The target is a type II toxin-antitoxin system RelE/ParE family toxin.

Target sequence: MRVNWSKAALSQLEKALDFISGQGFIDYAIEVEDGIVSRIENLPENYNIYPIDKYKNGNDGSFRAFEFNEYRVSYRIKKSEIKILRIRHTSRKPLNY

Starting antibody Fv, with heavy (HC) and light (LC) chains each numbered sequentially: VH: QVQLVQSGAEVKKPGSSVKVSCKASGGTFRKYSYSWVRQAPGQGLEWMGGIMPRFGVENYAQKFQGRVTITADESTSTAYMELSSLRSEDTAVYYCARMRLVDYPFRFWGQGTLVTVSS VL: DIQMTQSPSSLSASVGDRVTITCRASQSVSLRLNWYQQKPGKAPKLLIYAASNLASGVPSRFSGSGSGTDFTLTISSLQPEDFATYYCQQLSIDSSTFGQGTKVEIK

Predicted structure:
């Protein structure tokens, strides 16, 4: 089972890290990158340990999310892949999708 | 201690291909991304493309699209750049450089590989 | 592709001079602008990243400024070891472009 990053999720990660590093907190930005990405890399072996995403409309149980260091990561479990859908700061108003 | 060690100089004929290697040491190979930059004699730096193994992403400069293939082998901690359909204007020093998403600058560079294309 | 235009293409200066090199992007690159120094026969060396952050081990006489499309590298008091070629670079997740370079020569 492979991890597949959507363009949206990767762009959102880039923007989050730019914001943190632009504040001068490079070490924290590294921590956020490593923490989010390592948890994503562990998903092929542990994809069901995180809750069903309550912000996904019509969720058939395949859409899940986790939070790390004030970021929420949404993903979908498919037969041969785990798709990373979006990464959003938890202080933002939640959006259904 | 970070090192990027590239394969040796090559002399190639027009129309052939070249594959340059870049072996990385220091740190976890897949945490980083690797770009290839070339410099023709007396000319400036030219980004060719890069690979982000951690995200499964490869990107190429439009000029090289269709002629360049960038790959990575985590088991050997080695990135590769293959340039096909070589022309004399492809004579250059080819550098690999390492970056990560947070810290996009090319902080670490290989020693460069001279590729000479002549008939 | 984003075009990066450096000015000037070359300059002559004396030790102790203040040197300013500019870089203009054809479209906004936000703060994703880096500066490199290169000496003959060597790989480039990072000086400034994210427009204004000094890389580790780089002397404080180097500084960067700007955002969006217009960026500046300044050397406040040129030293003998600063005679080199300087490149700006935009770098994003999916592309990069270097400026054409600025050669800083003695006198």
């Amino acid at each position: 089972m492979r991890v597949n990053w959507s363009k949206a999720a990767l762009s959102q990660l880039e923007k989050a890290l730019d914001f943190i590093s632009g504040q001068g907190f490079i070490d924290y930005a590294i921590e956020v990158e490593d923490g989010i990405v390592s948890r994503i890399e562990n998903l092929p072996e542990n994809y069901n340990i995180y809750p069903i995403d309550k912000y996904k409309n019509g969720n058939d149980g395949s859409f899940r999310a986790f939070e790390f260091n004030e970021y929420r990561v949404s993903y979908r479990i498919k037969k041969s892949e785990i798709k990373i859908l979006r990464i959003r700061h938890t202080s933002r108003k939640p959006l259904n999708y | 201690q970070v090192q990027l060690v590239q394969s040796g100089a090559e002399v190639k004929k027009p129309g052939s291909s070249v594959k340059v290697s870049c072996k990385a040491s220091g740190g976890t190979f897949r945490k980083y991304s690797y770009s290839w930059v070339r410099q023709a004699p007396g000319q400036g730096l030219e980004w060719m493309g890069g690979i982000m193994p951690r995200f499964g992403v490869e990107n190429y400069a439009q000029k090289f699209q269709g002629r360049v293939t960038i790959t990575a082998d985590e088991s050997t901690s080695t990135a590769y750049m293959e340039l096909s359909s070589l022309r004399s204007e492809d004579t250059a020093v080819y550098y690999c450089a390492r970056m990560r998403l947070v810290d996009y600058p090319f902080r670490f560079w290989g020693q460069g590989t001279l590729v000479t294309v002549s008939s | 592709d984003i075009q990066m235009t450096q000015s000037p293409s070359s300059l002559s200066a004396s030790v102790g001079d203040r040197v300013t090199i500019t870089c203009r992007a054809s479209q906004s690159v936000s703060l994703r602008l880096n500066w490199y120094q290169q000496k003959p026969g060597k790989a480039p060396k990072l000086l400034i990243y994210a427009a204004s952050n000094l890389a580790s081990g780089v002397p404080s006489r180097f500084s960067g400024s700007g955002s969006g499309t217009d960026f500046t590298l300044t050397i406040s008091s040129l030293q003998p070891e600063d005679f080199a070629t300087y490149y700006c670079q935009q770098l994003s997740i999916d592309s990069s472009t270097f400026g054409q370079g600025t050669k800083v020569e003695i006198k």

All structures here are modeled, and the binding effects estimated from them have not been tested by experiment.

## Design 1

HC Tyr104 hydrogen-bonds to target Glu14, while LC Asp94 makes no lasting contact. What does HC Y104R with LC D94F do?

Predicted affinity increases, and this becomes the working design. HC Arg104 forms salt bridges with target Glu14 and Asp18, and LC Phe94 rests against target Lys7. Positive charge plausibly suits this acidic stretch of helix, though either swap could be responsible.

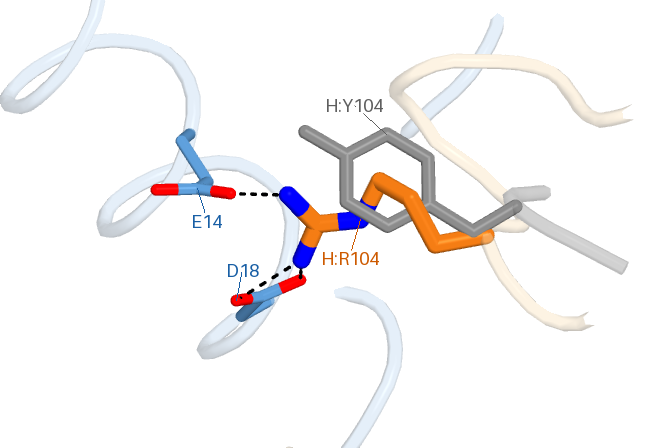
HC Y104R beside target Glu14 and Asp18, with the old side chain gray, the new one orange and target residues blue. These views use one predicted model apiece and draw its polar contacts as dashes; some don't hold up in repeat predictions, and the text doesn't count them.

## Design 2

HC Leu101 touches target Leu13, Glu14 and Leu17, LC Ile93 touches target Leu10 and Glu14, and LC Phe94 meets target Lys7. How does HC L101Y with LC I93L/F94I fare?

It is a poorer predicted binder than the working design and is dropped. HC Tyr101 contacts only target Glu33, LC Ile94 disengages, and HC Arg100 loses its salt bridges. Reduced cover of the target's leucines may contribute.

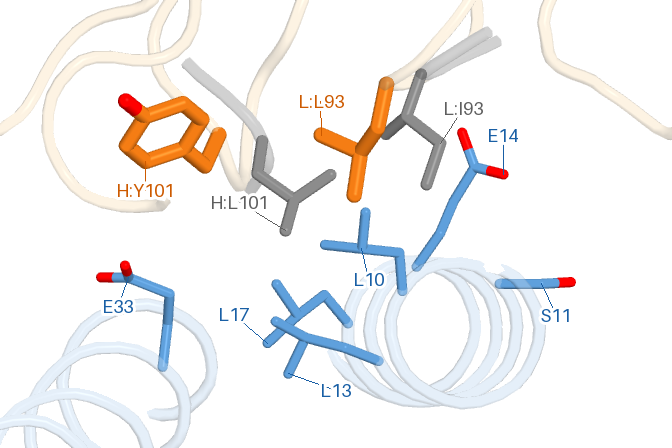
HC L101Y and LC I93L near target Leu10, Leu13, Glu14, Leu17 and Glu33.

## Design 3

HC Phe55 nestles among target Trp5, Leu10, Leu13 and Val37, and LC Arg32 pairs with target Asp18. What follows from HC F55R with LC R32E?

The pair is strongly disfavored by the calculation and is discarded. The complex cannot be modeled reliably, so the new contacts are unknown. A charge in a hydrophobic patch and an acid facing another acid could both be costly.

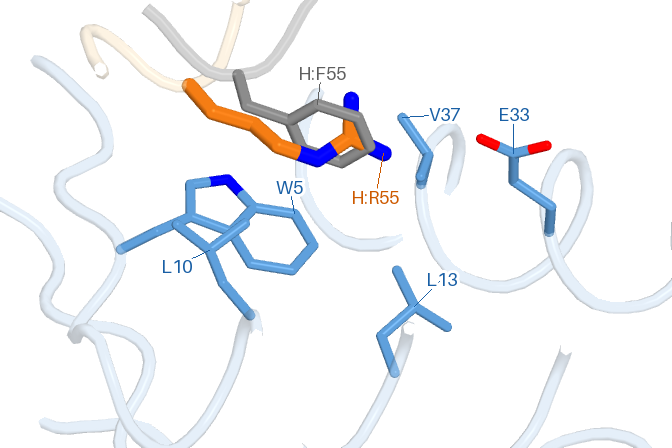
HC F55R with target Trp5, Leu10, Leu13 and Val37.

## Design 4

What if LC R32I/F94M replaces the salt bridge to target Asp18 and the ring against target Lys7?

Predicted affinity decreases, so the working design stands. LC Ile32 touches target Asp18 but cannot balance its charge, and LC Met94 only grazes target Lys7 and Leu10. Either loss could matter.

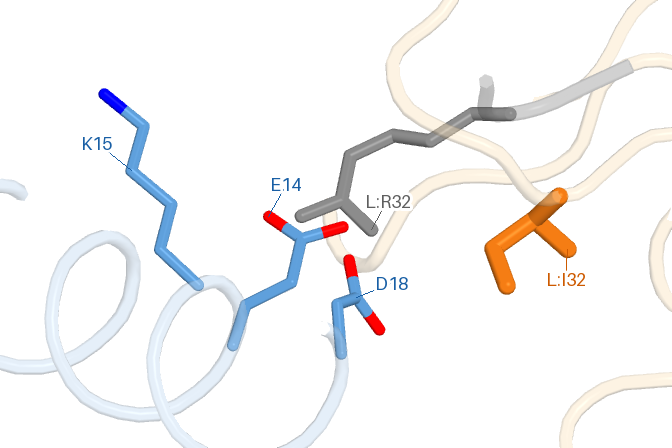
LC R32I near target Glu14, Lys15 and Asp18.

## Design 5

HC Phe55 and HC Leu101 together cover the target's hydrophobic patch, including Trp5, Leu13 and Leu17. How does HC F55W/L101R compare?

It is expected to be a much weaker binder and is set aside. HC Trp55 no longer meets target Trp5, while HC Arg101 leaves the leucines for target Glu33. HC Arg54 and HC Arg100 lose their bridges to that acid, suggesting that the added arginine competes with them.

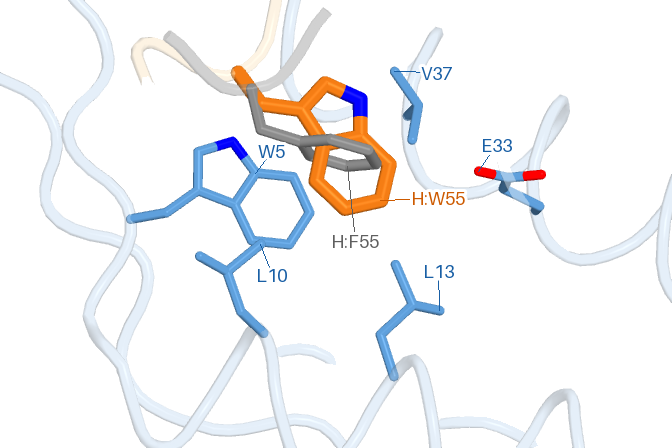
HC F55W among target Trp5, Leu10, Leu13, Glu33 and Val37.

## Design 6

LC Arg32 bridges to target Asp18, and LC Ser92 brushes target Glu14. What comes of LC R32Y/S92L?

The calculation disfavors these swaps, and neither is kept. LC Tyr32 hydrogen-bonds to target Asp18, while LC Leu92 remains peripheral. A neutral hydrogen bond may not make up for the charge pair.

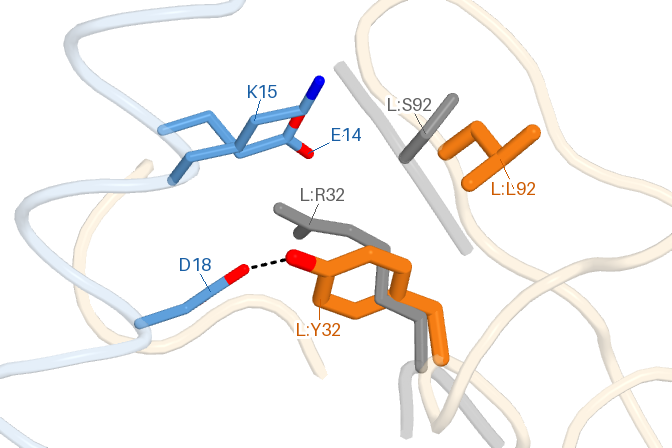
LC R32Y/S92L beside target Glu14, Lys15 and Asp18.

## Design 7

HC Arg100 pairs with target Glu33 and Asp34, HC Val102 contacts target Leu17, Ser21, Ala29 and Ile30, and LC Ile93 meets target Leu10 and Glu14. What does HC R100P/V102L with LC I93A do?

Predicted affinity decreases sharply, and the swaps are dropped. The binder shifts: HC Pro100 makes no stable contact, HC Leu102 moves onto target Leu10, Leu13 and Glu14, and HC Leu101 loses its leucine partners. Proline removes a charge and may also reshape the loop.

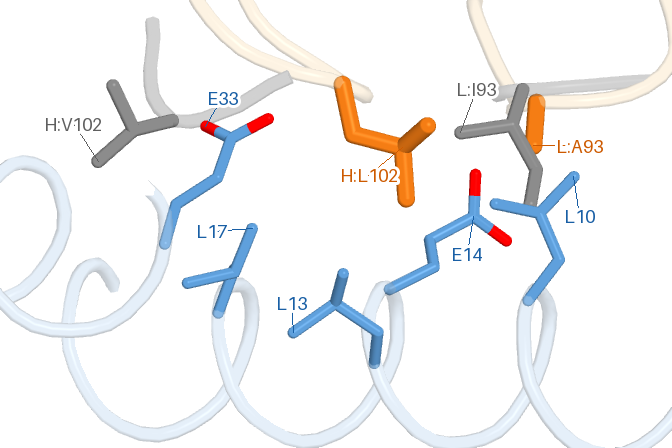
HC V102L and LC I93A near target Leu10, Leu13 and Glu14, with the old binder overlaid on the new pose.

## Design 8

HC Leu101 lies against target Leu13, Glu14 and Leu17, and HC Arg104 bridges to target Glu14 and Asp18. How does HC L101Y/R104N fare?

The result is a poorer predicted binder, which is not retained. HC Tyr101 hydrogen-bonds to both acids, but HC Asn104 loses contact. The hydrogen bonds probably fail to offset the lost salt bridges.

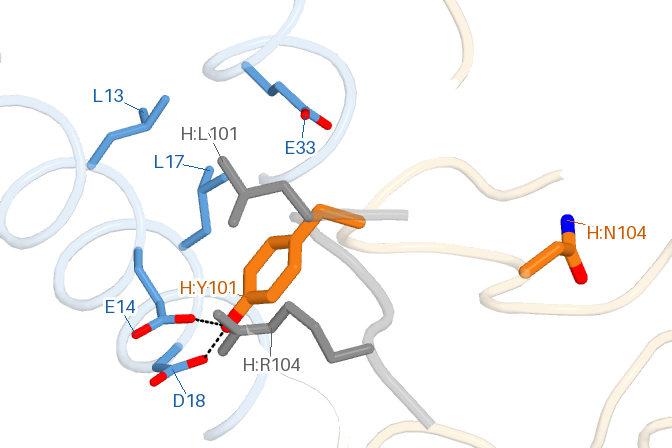
HC L101Y/R104N with target Leu13, Glu14, Leu17 and Asp18.

## Design 9

HC Arg30 pairs with target Glu41, and HC Val57 skims target Leu10. What happens with HC R30L/V57P?

A much weaker binder is expected, so the working design stays. Neither new residue engages the target, and HC Arg54 loses its bridges to target Glu33 and Asp34. Beyond the lost charge, proline may disturb the loop carrying HC Arg54.

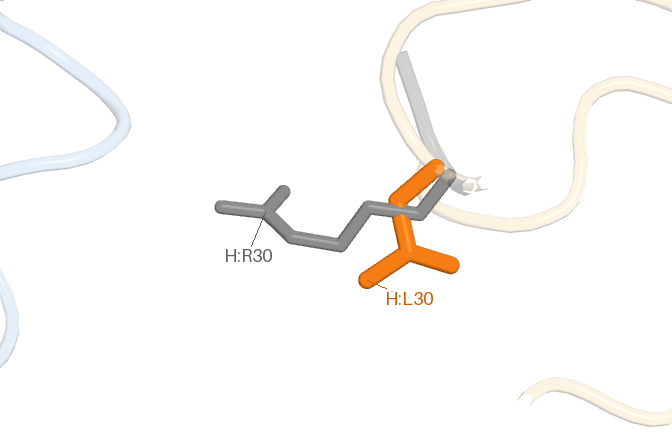
HC R30L, with the old binder overlaid on the new pose and no target residue near enough to draw.

## Design 10

HC Arg54 and HC Arg100 both bridge to target Glu33 and Asp34, and the former also reaches target Val37 and Glu41. What is the effect of HC R54I/R100L?

Predicted affinity decreases, and both arginines stay. HC Ile54 rests on target Val37 and Glu41, while HC Leu100 finds no steady partner. Nonpolar side chains seem a poor match for this acidic cluster.

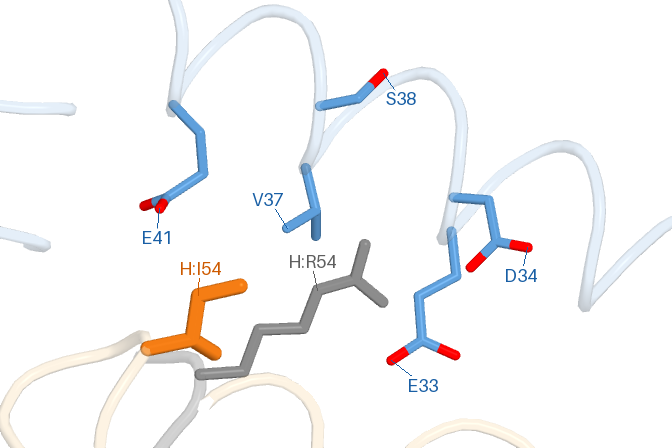
HC R54I facing target Glu33, Asp34, Val37 and Glu41.

## Design 11

HC Phe55 contacts target Trp5, Leu10, Leu13 and Val37, and HC Leu101 contacts target Leu13, Glu14 and Leu17. Where does HC F55Y/L101F lead?

It is favored by the calculation and becomes the working design. Both positions keep their partners and add target Glu33, HC Tyr55 by a hydrogen bond and HC Phe101 by packing. Together these gains apparently outweigh a lost bridge between HC Arg54 and target Glu41.

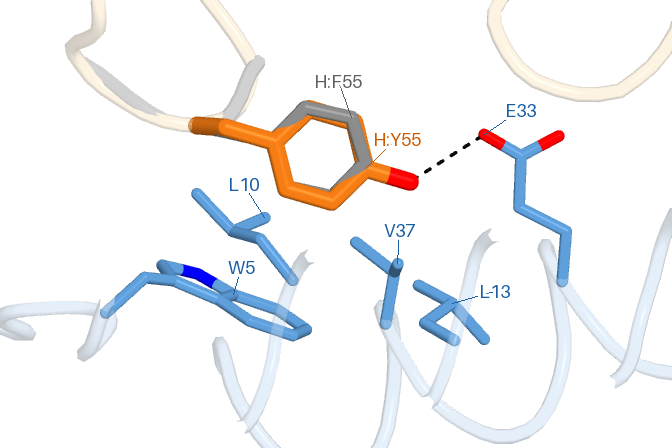
HC F55Y among target Trp5, Leu10, Leu13, Glu33 and Val37.

## Design 12

HC Arg54 engages target Glu33, Asp34 and Val37, while HC Phe101 spans target Leu13, Glu14, Leu17 and Glu33. How does HC R54I/F101N compare?

This poorer predicted binder is discarded. HC Ile54 touches target Val37 and Glu41, and HC Asn101 hydrogen-bonds to target Glu33 but leaves the leucines. Lost charge pairing and lost hydrophobic cover are both plausible causes.

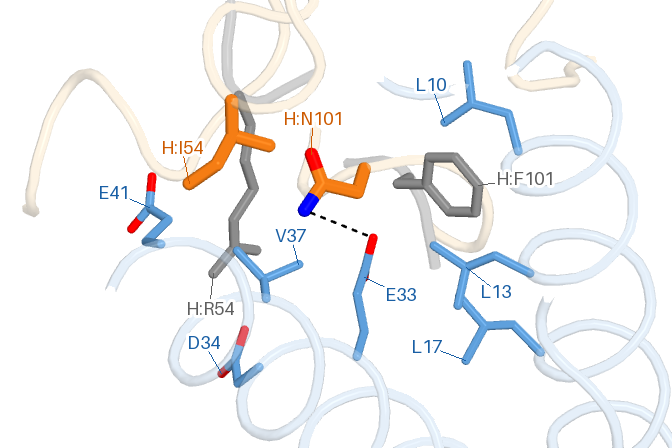
HC R54I/F101N near target Leu13, Leu17, Glu33, Asp34, Val37 and Glu41.

## Design 13

HC Tyr55 and HC Phe101 cover the target's hydrophobic patch and reach its Glu33. What does HC Y55V/F101N bring?

Predicted affinity decreases greatly, so both rings remain. HC Val55 reaches only target Trp5, and HC Asn101 only hydrogen-bonds to target Glu33. The smaller side chains likely leave much of the patch unfilled.

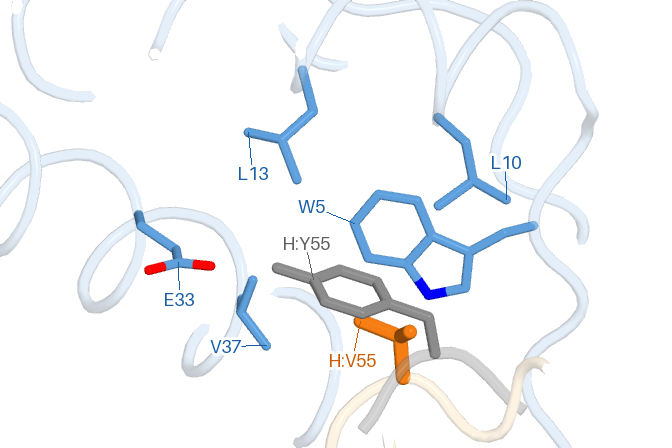
HC Y55V with target Trp5, Leu10, Leu13, Glu33 and Val37.

## Design 14

HC Phe101 touches target Leu13, Glu14, Leu17 and Glu33, and LC Phe94 now sits against target Ser11. What if each gains a hydroxyl, through HC F101Y and LC F94Y?

The calculation strongly disfavors the pair, which is dropped. LC Tyr94 hydrogen-bonds to the backbone of target Lys7, but HC Tyr101 loses target Leu13 and Glu14, and target Glu33 loses its bridges to HC Arg54 and HC Arg100. A hydroxyl at HC 101 may be hard to accommodate, since tyrosine also missed target Leu13 in Designs 2 and 8.

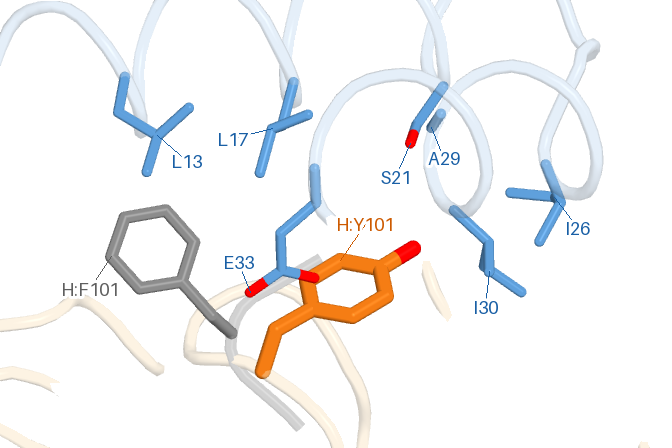
HC F101Y near target Leu13, Leu17 and Glu33.

## Design 15

HC Arg30 pairs with target Glu41, HC Arg54 pairs with target Glu33 and Asp34, and LC Arg32 now just grazes target Glu14 and Asp18. What comes of HC R30V/R54N with LC R32H?

It is expected to be a weaker binder and is not kept. LC His32 hydrogen-bonds to target Asp18, but HC Val30 disengages and HC Asn54 makes only glancing contacts. The missing salt bridges are the likely cost.

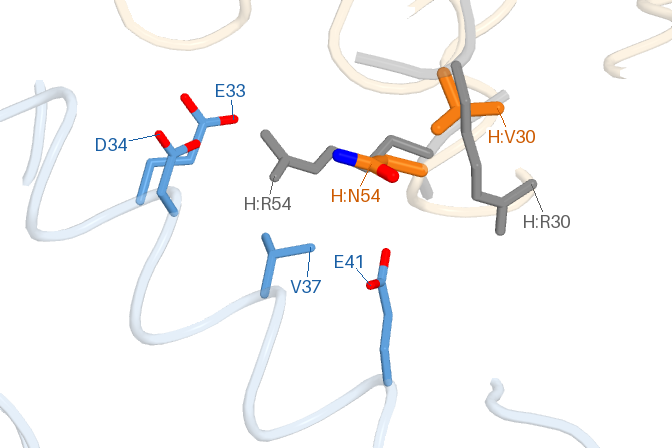
HC R30V/R54N with target Glu33, Asp34, Val37 and Glu41.

## Design 16

HC Arg104 bridges to target Glu14 and Asp18, LC Asn53 has no steady partner, and LC Ile93 touches target Leu10 and Glu14. How does HC R104K with LC N53K/I93V fare?

It is a better predicted binder and becomes the working design. HC Lys104 keeps both bridges, LC Val93 retains a backbone hydrogen bond to target Glu14, and LC Lys53 brushes target Ser21 and Gly22. HC Phe101 gains target Leu10, and HC Val102 gains target Ile26 and Glu33. That loop may sit more snugly, though the swapped residues' own contacts do not explain the gain.

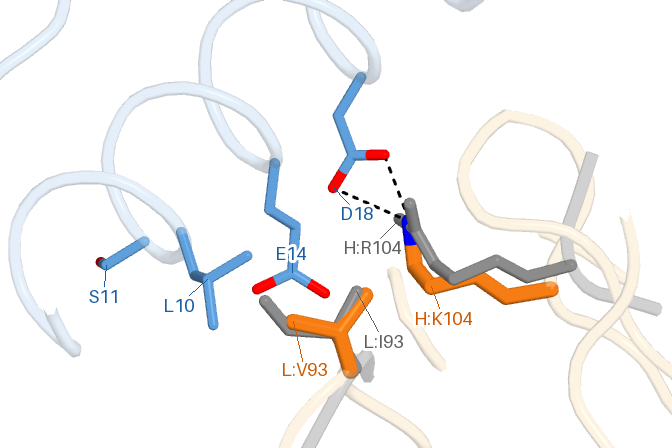
HC R104K and LC I93V near target Leu10, Ser11, Glu14 and Asp18.

## What the target wants

Design 16 is the best overall and a far better predicted binder than the start. It carries HC F55Y/L101F/Y104K and LC N53K/I93V/D94F.

Final sequence: VH: QVQLVQSGAEVKKPGSSVKVSCKASGGTFRKYSYSWVRQAPGQGLEWMGGIMPRYGVENYAQKFQGRVTITADESTSTAYMELSSLRSEDTAVYYCARMRFVDKPFRFWGQGTLVTVSS VL: DIQMTQSPSSLSASVGDRVTITCRASQSVSLRLNWYQQKPGKAPKLLIYAASKLASGVPSRFSGSGSGTDFTLTISSLQPEDFATYYCQQLSVFSSTFGQGTKVEIK

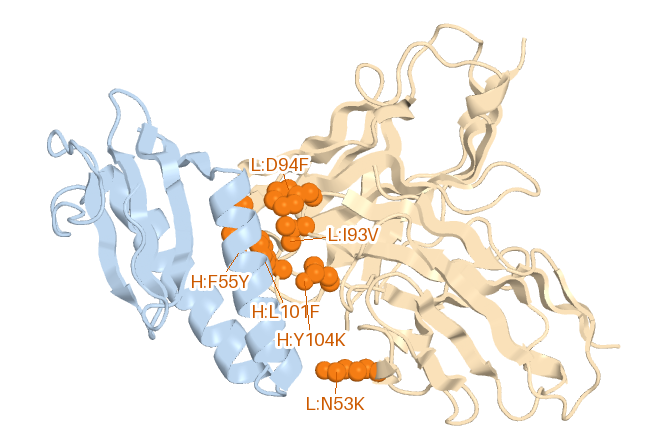
The final complex, with the target pale blue, the binder pale orange and side chains that differ from the start as orange spheres.

The predictions favor a hydrophobic center flanked by positive charges, although no swap was tried alone. In the center, they favor tyrosine at HC 55 and phenylalanine at HC 101, covering target Trp5, Leu10, Leu13, Leu17 and Val37 while reaching its Glu33. HC Val102, LC Val93 and LC Phe94 extend the packing.

Around this, they favor basic side chains: HC Arg54 and HC Arg100 for target Glu33 and Asp34, HC Arg30 for target Glu41, lysine or arginine at HC 104 for target Glu14 and Asp18, and LC Arg32 for target Asp18.

They disfavor designs that remove these charges, put arginine, valine or tryptophan at HC 55, put tyrosine, asparagine or arginine at HC 101, or introduce proline at HC 57 or HC 100.